Student: What surface does this minibinder cover on its target, proteasome subunit beta type-3-like from the obscura subgroup?

Target: MENSAGGNVLAIKGMNCVVIGTDNAADGNLFRVPVHSRLYCGIEGPESHVSAVRKQMTIRVQQLSGQVTPEVYTQNLSSFLQVSPVPYQVDCIVAGLQPVTRRPYIATVDMLGIINYIDDFVAVGKLRPQLHVNCEALYKRNMKLDDVLETMGNTFFTNTDPEVVKEALVFIIRPCSTAN

Starting binder: MSEKLRKLARKMTDEGVGPEILKEFLKILEEEKDDDYDIQIKLKKEDGEWKVLYLPDPEDLEEEEQ

Structure prediction before any mutation:
Amino acid sequence: MENSAGGNVLAIKGMNCVVIGTDNAADGNLFRVPVHSRLYCGIEGPESHVSAVRKQMTIRVQQLSGQVTPEVYTQNLSSFLQVSPVPYQVDCIVAGLQPVTRRPYIATVDMLGIINYIDDFVAVGKLRPQLHVNCEALYKRNMKLDDVLETMGNTFFTNTDPEVVKEALVFIIRPCSTAN
Amino acid sequence: MSEKLRKLARKMTDEGVGPEILKEFLKILEEEKDDDYDIQIKLKKEDGEWKVLYLPDPEDLEEEEQ
Repeated sequence: MENSAGGNVLAIKGMNCVVIGTDNAADGNLFRVPVHSRLYCGIEGPESHVSAVRKQMTIRVQQLSGQVTPEVYTQNLSSFLQVSPVPYQVDCIVAGLQPVTRRPYIATVDMLGIINYIDDFVAVGKLRPQLHVNCEALYKRNMKLDDVLETMGNTFFTNTDPEVVKEALVFIIRPCSTAN
Repeated sequence: MSEKLRKLARKMTDEGVGPEILKEFLKILEEEKDDDYDIQIKLKKEDGEWKVLYLPDPEDLEEEEQ
């Protein structure tokens, strides 16, 4: 049943920040990666698959002995999806800030474990085509945080069915002020 | 969380606010020192435009009652 899929997820890079949001108000499909305050993962797919992938990635991250950077998380997610005997029908966005440089990071990992690195913005989910049309019309490089948030709001709510996209939960990923 | 941010967050939670109050909140965030807390917001479409709700940490709200 196509209607059991999780919510849409959208991530947008700003000059010194990343914003990631979901039109499914529940926290299940968009979460902070454990043991890292500046890294988030959003997963779109059937609810049972989203839950399973989240649980398994939580376990795997806690078993890592080193720093969990955005690239380390992305590579582990990719490997998990590639080698899992269960074919998880998910599309994932990993968003955060790189350690030391604090540069914005967005990557996608599809159900086959294929990684794509994103320079600007990306959406996953049923409304991806409309969200990309909206975001392409509004996106500009090097936006300040307030412009990124305005872009996200306008992207979710322009020409989208208000009975489908009623609200969005959004996480703001920005560097600590002393690190700037 | 500074007192200024705490007051604004409570107002946003109680009333829901438009883009102007969001810009004020973000400006104060950029000016504030070293608060290492998660920032999440909820966006909602009302009357043809979207609005922002700030969702503060419940523990921060309970501290003010003492």

Tutor: It covers an exposed strand and a neighboring helix. The binder's first strand pairs with that strand, backbone to backbone, while its second helix and second strand meet the target's helix. All structures and binding effects here come from computation rather than measurement.

Student: The first candidate mutates binder Leu43 to Tyr and Leu55 to Glu. Strand residue Leu43 rests against the target's Phe157 and Val170; loop residue Leu55 grazes its Leu169. Is this likely to hurt the interaction?

Tutor: Yes, it likely does. No reliable bound arrangement emerges, so contacts cannot explain the loss.

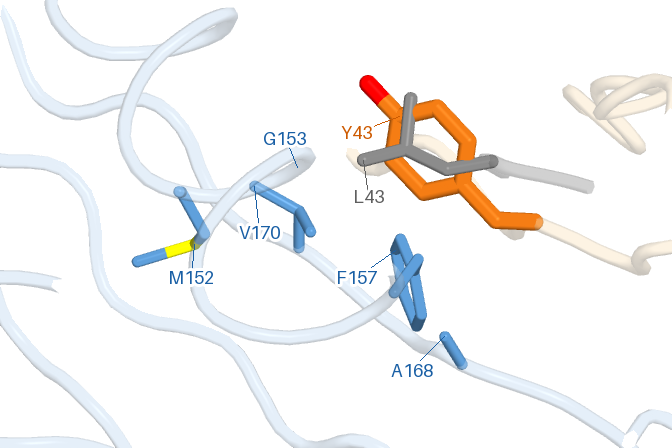
Binder Leu43 to Tyr near Phe157 and Val170, with the old side chain gray, the new orange and target residues blue. These views use one predicted model apiece and draw its polar contacts as dashes; the text counts only contacts that most of the models share.

Student: Would Leu29 to Gly, Ile39 to Tyr and Lys42 to Pro help or hurt? Helical Leu29 brushes target Arg174; on the strand, Ile39 lies against Ile172 and Lys42 forms a salt bridge with Glu167.

Tutor: Hurt, by prediction, with no dependable placement. Glycine can loosen helices and proline disrupts strands, but the cause isn't isolated.

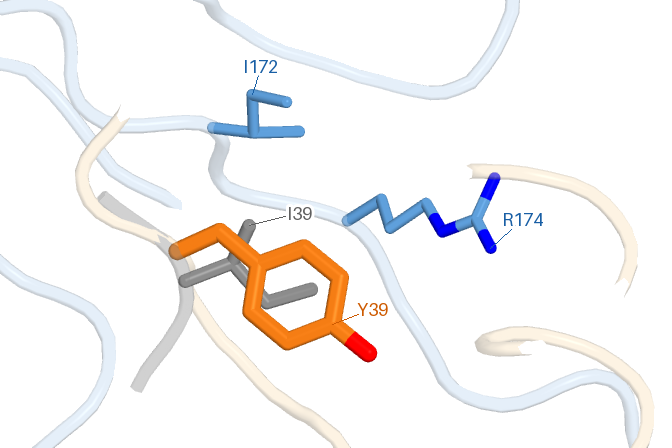
Ile39 to Tyr near target Ile172 and Arg174.

Student: Do Lys33 to Ala and Ile39 to Val reduce the hold? Loop residue Lys33 skims target Ser177, and Ile39 also bonds to Ile172's backbone.

Tutor: No, the predicted hold becomes firmer, making this the current lead. Val39 keeps both Ile172 contacts, Ala33 grazes target Cys176 and Thr178, and binder Asp36 gains target Leu97. Valine suits strands, though either mutation could be responsible.

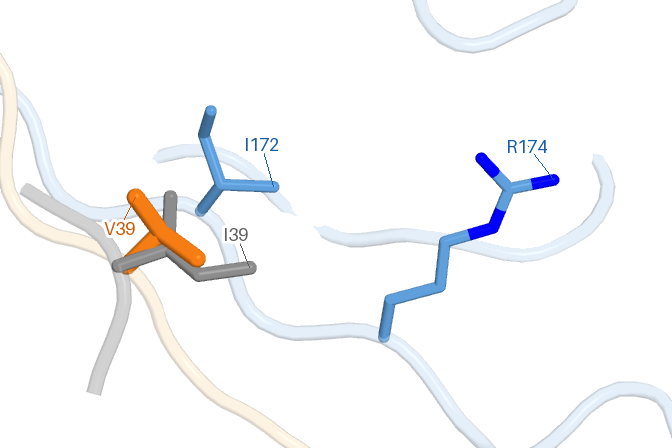
Ile39 to Val near target Ile172 and Arg174.

Student: Does Glu30 to Gln with Tyr37 to Glu enhance affinity over the current lead? Both engage target Arg174: helical Glu30 by charge, strand residue Tyr37 by packing and backbone bonding.

Tutor: No, predicted affinity is diminished. Those interactions fade, and binder Asp36 loses several contacts. That end of the interface probably depends on holding Arg174.

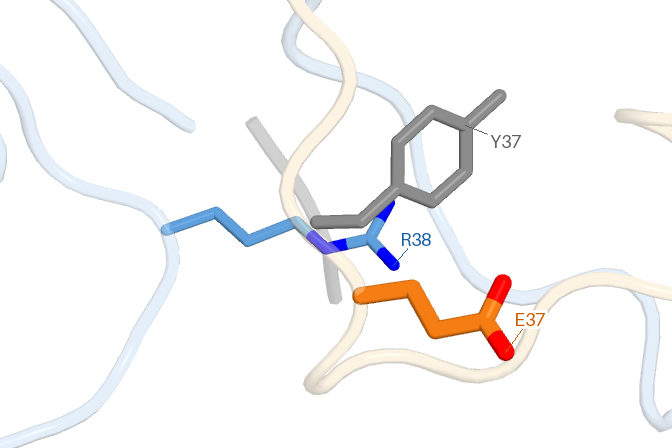
Tyr37 to Glu near target Arg38, with the old binder overlaid on the new pose.

Student: Are Glu30 to Asp, Asp35 to Thr and Leu43 to Lys likely to hurt? Glu30 pairs with target Arg174, loop residue Asp35 brushes Cys176, and Leu43 contacts Phe157 and Val170.

Tutor: Yes, severely, in the prediction. No convincing complex forms. Burying lysine's charge among hydrophobic groups is a plausible, unproven cause.

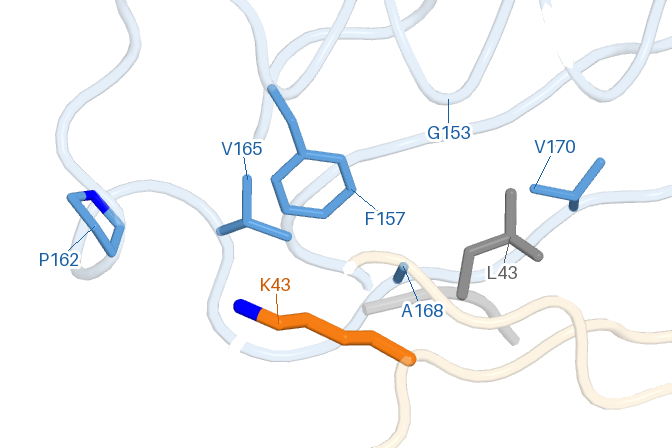
Leu43 to Lys near target Phe157 and Val170.

Student: Would Asp36 to Gln with Asp38 to Leu help or hurt? Loop residue Asp36 touches target Arg38, Leu97, Pro175 and Cys176 and pairs with Arg102. Strand residue Asp38 bonds to target Arg38 and Tyr40.

Tutor: The prediction is that they hurt. Gln36 finds no lasting partner, Leu38 hardly reaches the target, and binder Glu30 and Tyr37 release Arg174. Removing two acids beside these arginines may unseat the region.

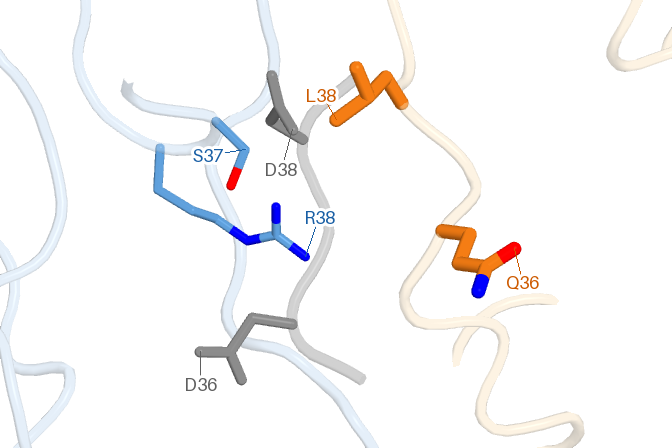
Asp36 to Gln and Asp38 to Leu near target Ser37 and Arg38, with the old binder overlaid on the new pose.

Student: Do Leu26 to Trp and Asp36 to Trp reduce the hold? Helical Leu26 sits against target Leu145 and Ile172; Asp36 has that network around Arg102.

Tutor: Yes, the predicted hold is greatly reduced, with no trustworthy arrangement. Either large ring might crowd its site, and the Arg102 charge pairing becomes impossible.

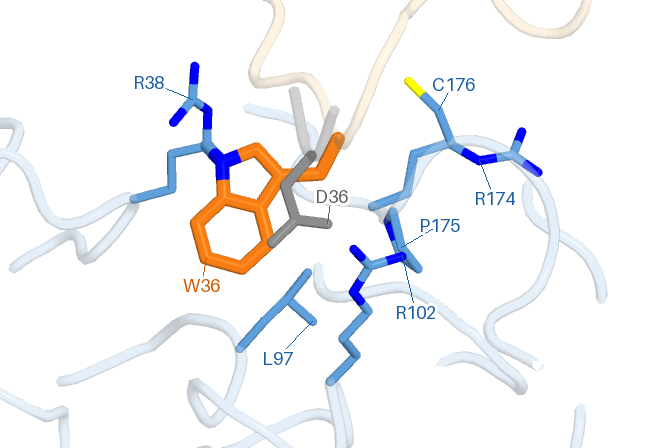
Asp36 to Trp near target Arg38, Leu97 and Arg102.

Student: Does Asp38 to Leu alone enhance affinity? The aspartate bonds to target Arg38 and Tyr40 and touches Ile173.

Tutor: No, computed affinity falls. Leu38 packs against Tyr40 and Ile173, but binder Asp36 loses Leu97 and its backbone bond to Arg38. Binder Asp35 and Asp36 take over pairing with Arg38, so poor fit may matter more than lost charge.

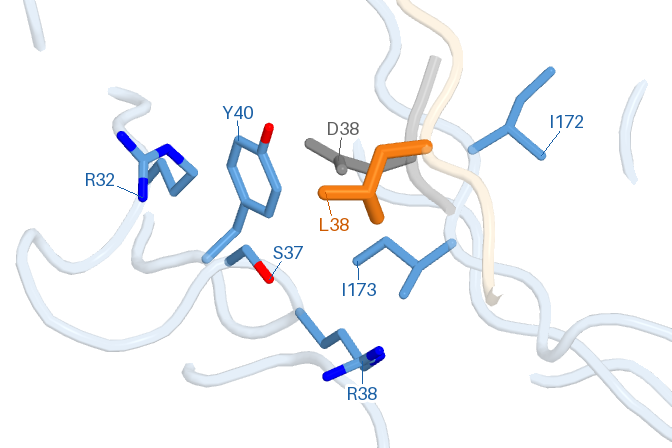
Asp38 to Leu near target Arg38, Tyr40 and Ile173.

Student: Are Glu30 to Asp, Asp38 to Val and Gln40 to Lys likely to hurt? Glu30 pairs with target Arg174, Asp38 with Arg38, and strand residue Gln40 lies across Leu169 and Phe171.

Tutor: No, they should actually help, and become part of the current lead. Asp30 keeps its salt bridge and adds a hydrogen bond with target Ser177. Val38 nestles among target Arg38, Tyr40, Phe171 and Ile173, Lys40 retains the packing, and binder Asp35 pairs with Arg38. Compact valine may fit better than leucine, though the credit cannot be divided.

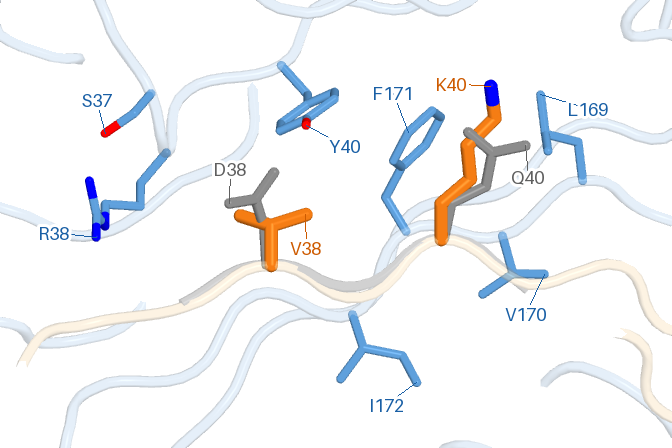
Asp38 to Val and Gln40 to Lys near target Arg38, Tyr40, Leu169 and Phe171.

Student: Would Lys23 to Ala with Val39 to Lys help or hurt? Helical Lys23 leans on target Asp146, Val39 on Ile172.

Tutor: Hurt, according to the model. Ala23 scarcely reaches Asp146, and Lys39 keeps only the backbone bond. Lost packing at either site could explain it.

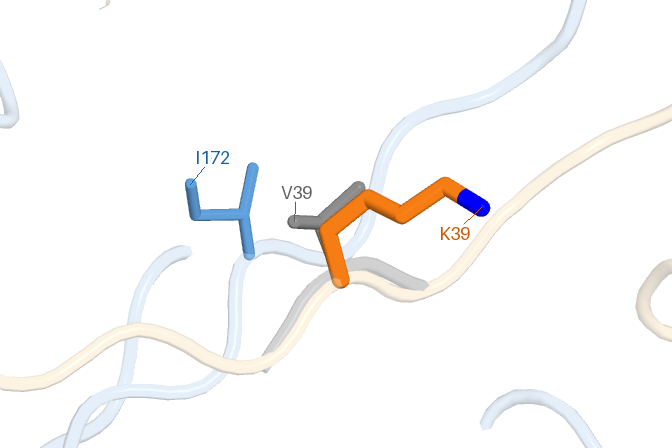
Val39 to Lys near target Ile172.

Student: Does Lys44 to Arg reduce the hold? This strand residue only skims target Phe157, Lys166 and Glu167.

Tutor: No, the predicted hold is essentially unaffected, so the current lead stays. Arg44 settles against Glu167, but swapping positive side chains here apparently adds little.

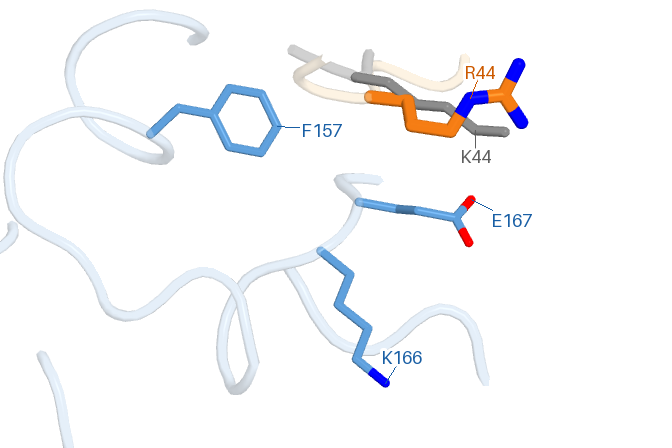
Lys44 to Arg near target Phe157, Lys166 and Glu167.

Student: Do Lys23 to Leu, Leu26 to Phe and Tyr37 to Leu enhance affinity? They touch, respectively, target Asp146, Leu145 with Ile172, and Arg174.

Tutor: No, modelled affinity is diminished. All three keep their partners, but binder Val39 stops packing against Ile172 and Asp30 loses its Ser177 bond. The larger Phe26 may displace neighbors; the contacts don't settle it.

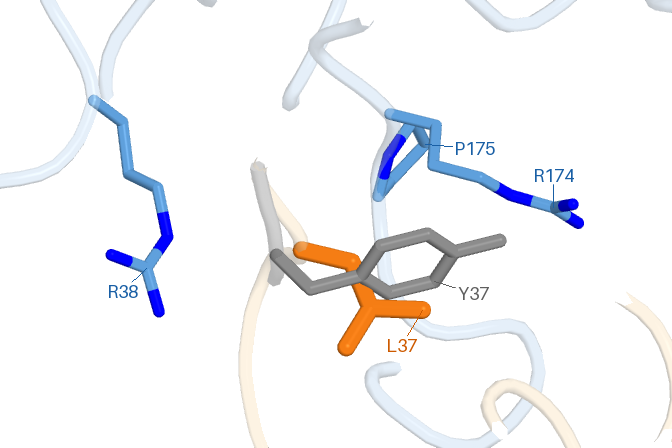
Tyr37 to Leu near target Arg38, Arg174 and Pro175.

Student: Are Asp35 to Asn, Tyr37 to Met and Leu43 to Phe likely to hurt? Asp35 pairs with target Arg38, Tyr37 lies along Arg174, and Leu43 meets Val170.

Tutor: Yes, the predicted loss is large. Asn35 lacks the salt bridge, and Met37 keeps only its backbone bond. Phe43 reaches further target residues, including Leu149 and Met152, but that apparently cannot offset the losses, or itself causes crowding.

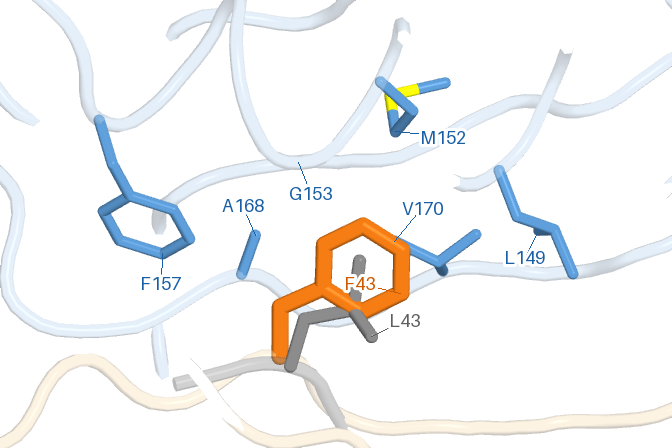
Leu43 to Phe near target Leu149, Met152, Phe157 and Val170.

Student: Would Pro19 to Ile help or hurt? It sits in the second helix without a persistent target contact.

Tutor: It is predicted to help, giving a new current lead. Ile19 packs against target Leu149 and Glu150, and binder Lys23 gains a salt bridge with Glu150. These gains seemingly outweigh binder Glu20 approaching that same acid and Leu26 leaving Ile172.

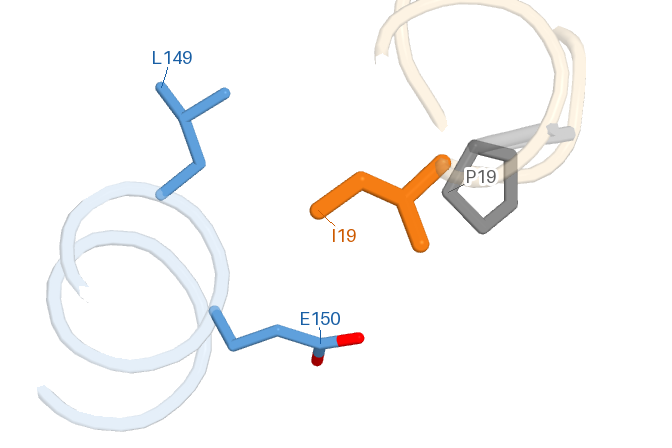
Pro19 to Ile near target Leu149 and Glu150.

Student: Do Tyr37 to Phe and Val39 to Tyr reduce the hold? They pack and backbone-bond with target Arg174 and Ile172, respectively.

Tutor: Yes, the computed hold drops sharply. Those contacts persist, so they don't explain it. The missing hydroxyl at 37 or extra bulk at 39 might.

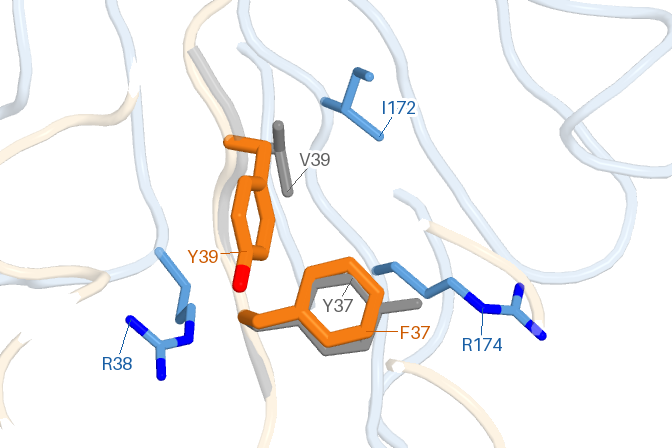
Tyr37 to Phe and Val39 to Tyr near target Ile172 and Arg174.

Student: Do Leu29 to Tyr and Lys45 to Tyr enhance affinity? Leu29 has no regular partner now; strand residue Lys45 rests on target Phe157 and bonds to the backbones of Phe157 and Lys166.

Tutor: Yes, predicted affinity is enhanced, and both enter the current lead. Tyr45 gives up the Phe157 hydrogen bond but keeps the rest, perhaps benefiting from ring against ring. Tyr29 stays clear of the target but could act indirectly, as binder Leu26 regains Ile172.

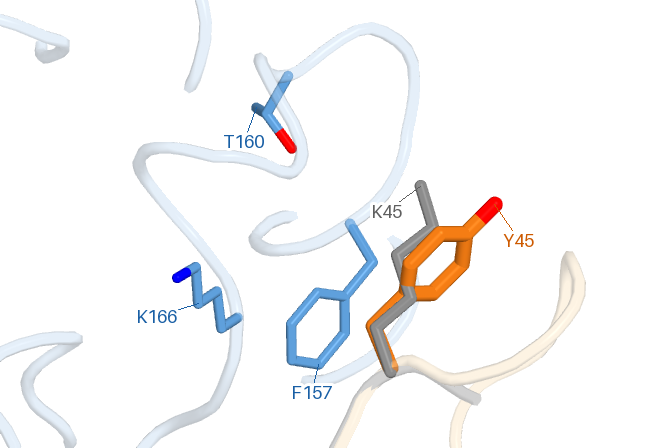
Lys45 to Tyr near target Phe157 and Lys166.

Student: Is Leu43 to Gln likely to hurt? The leucine contacts target Phe157 and Val170 and bonds to Ala168's backbone.

Tutor: Yes, it likely does, so leucine stays. Gln43 adds a hydrogen bond to target Leu149's backbone but loses Phe157. A polar amide probably suits this hydrophobic site poorly.

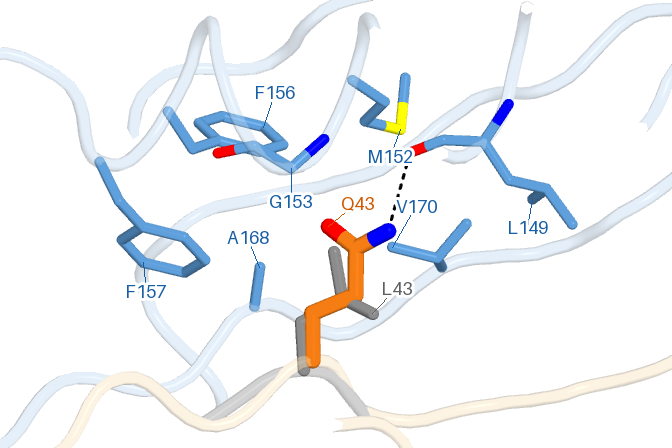
Leu43 to Gln near target Leu149, Phe157 and Val170.

Student: Which design comes out best overall?

Tutor: The one that added Tyr29 and Tyr45, also carrying Ile19, Asp30, Ala33, Val38, Val39 and Lys40. Its interface is confidently modelled, and it is predicted to bind far better than the start.

Final binder: MSEKLRKLARKMTDEGVGIEILKEFLKIYDEEADDDYVVKIKLKYEDGEWKVLYLPDPEDLEEEEQ

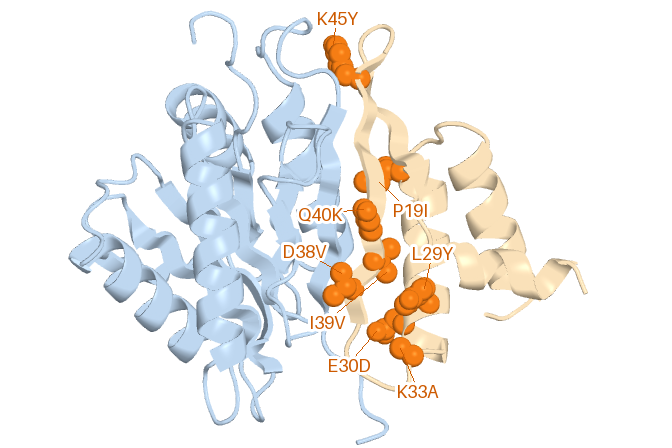
The final complex, with the target pale blue, the binder pale orange and changed side chains as orange spheres.

Student: What does this target want from a binder?

Tutor: The predictions favor a strand, binder positions 37 to 45, paired with the target's backbone from Arg174 to Lys166. Along it they favor tyrosine at 37 against Arg174, compact valines at 38 and 39, leucine at 43, and tyrosine at 45 beside Phe157. On the binder's helix, Ile19 and Leu26 cover hydrophobic surface while Lys23 pairs with target Glu150. Acids at binder 30, 35 and 36 meet target Arg174, Arg38 and Arg102.

They disfavor leucine at 38, polar or aromatic replacements at 43, bulky rings at 26 or 39, and removing those acids. Most of these preferences come from combined mutations, so the single changes at 19, 38 and 43 offer the clearest evidence.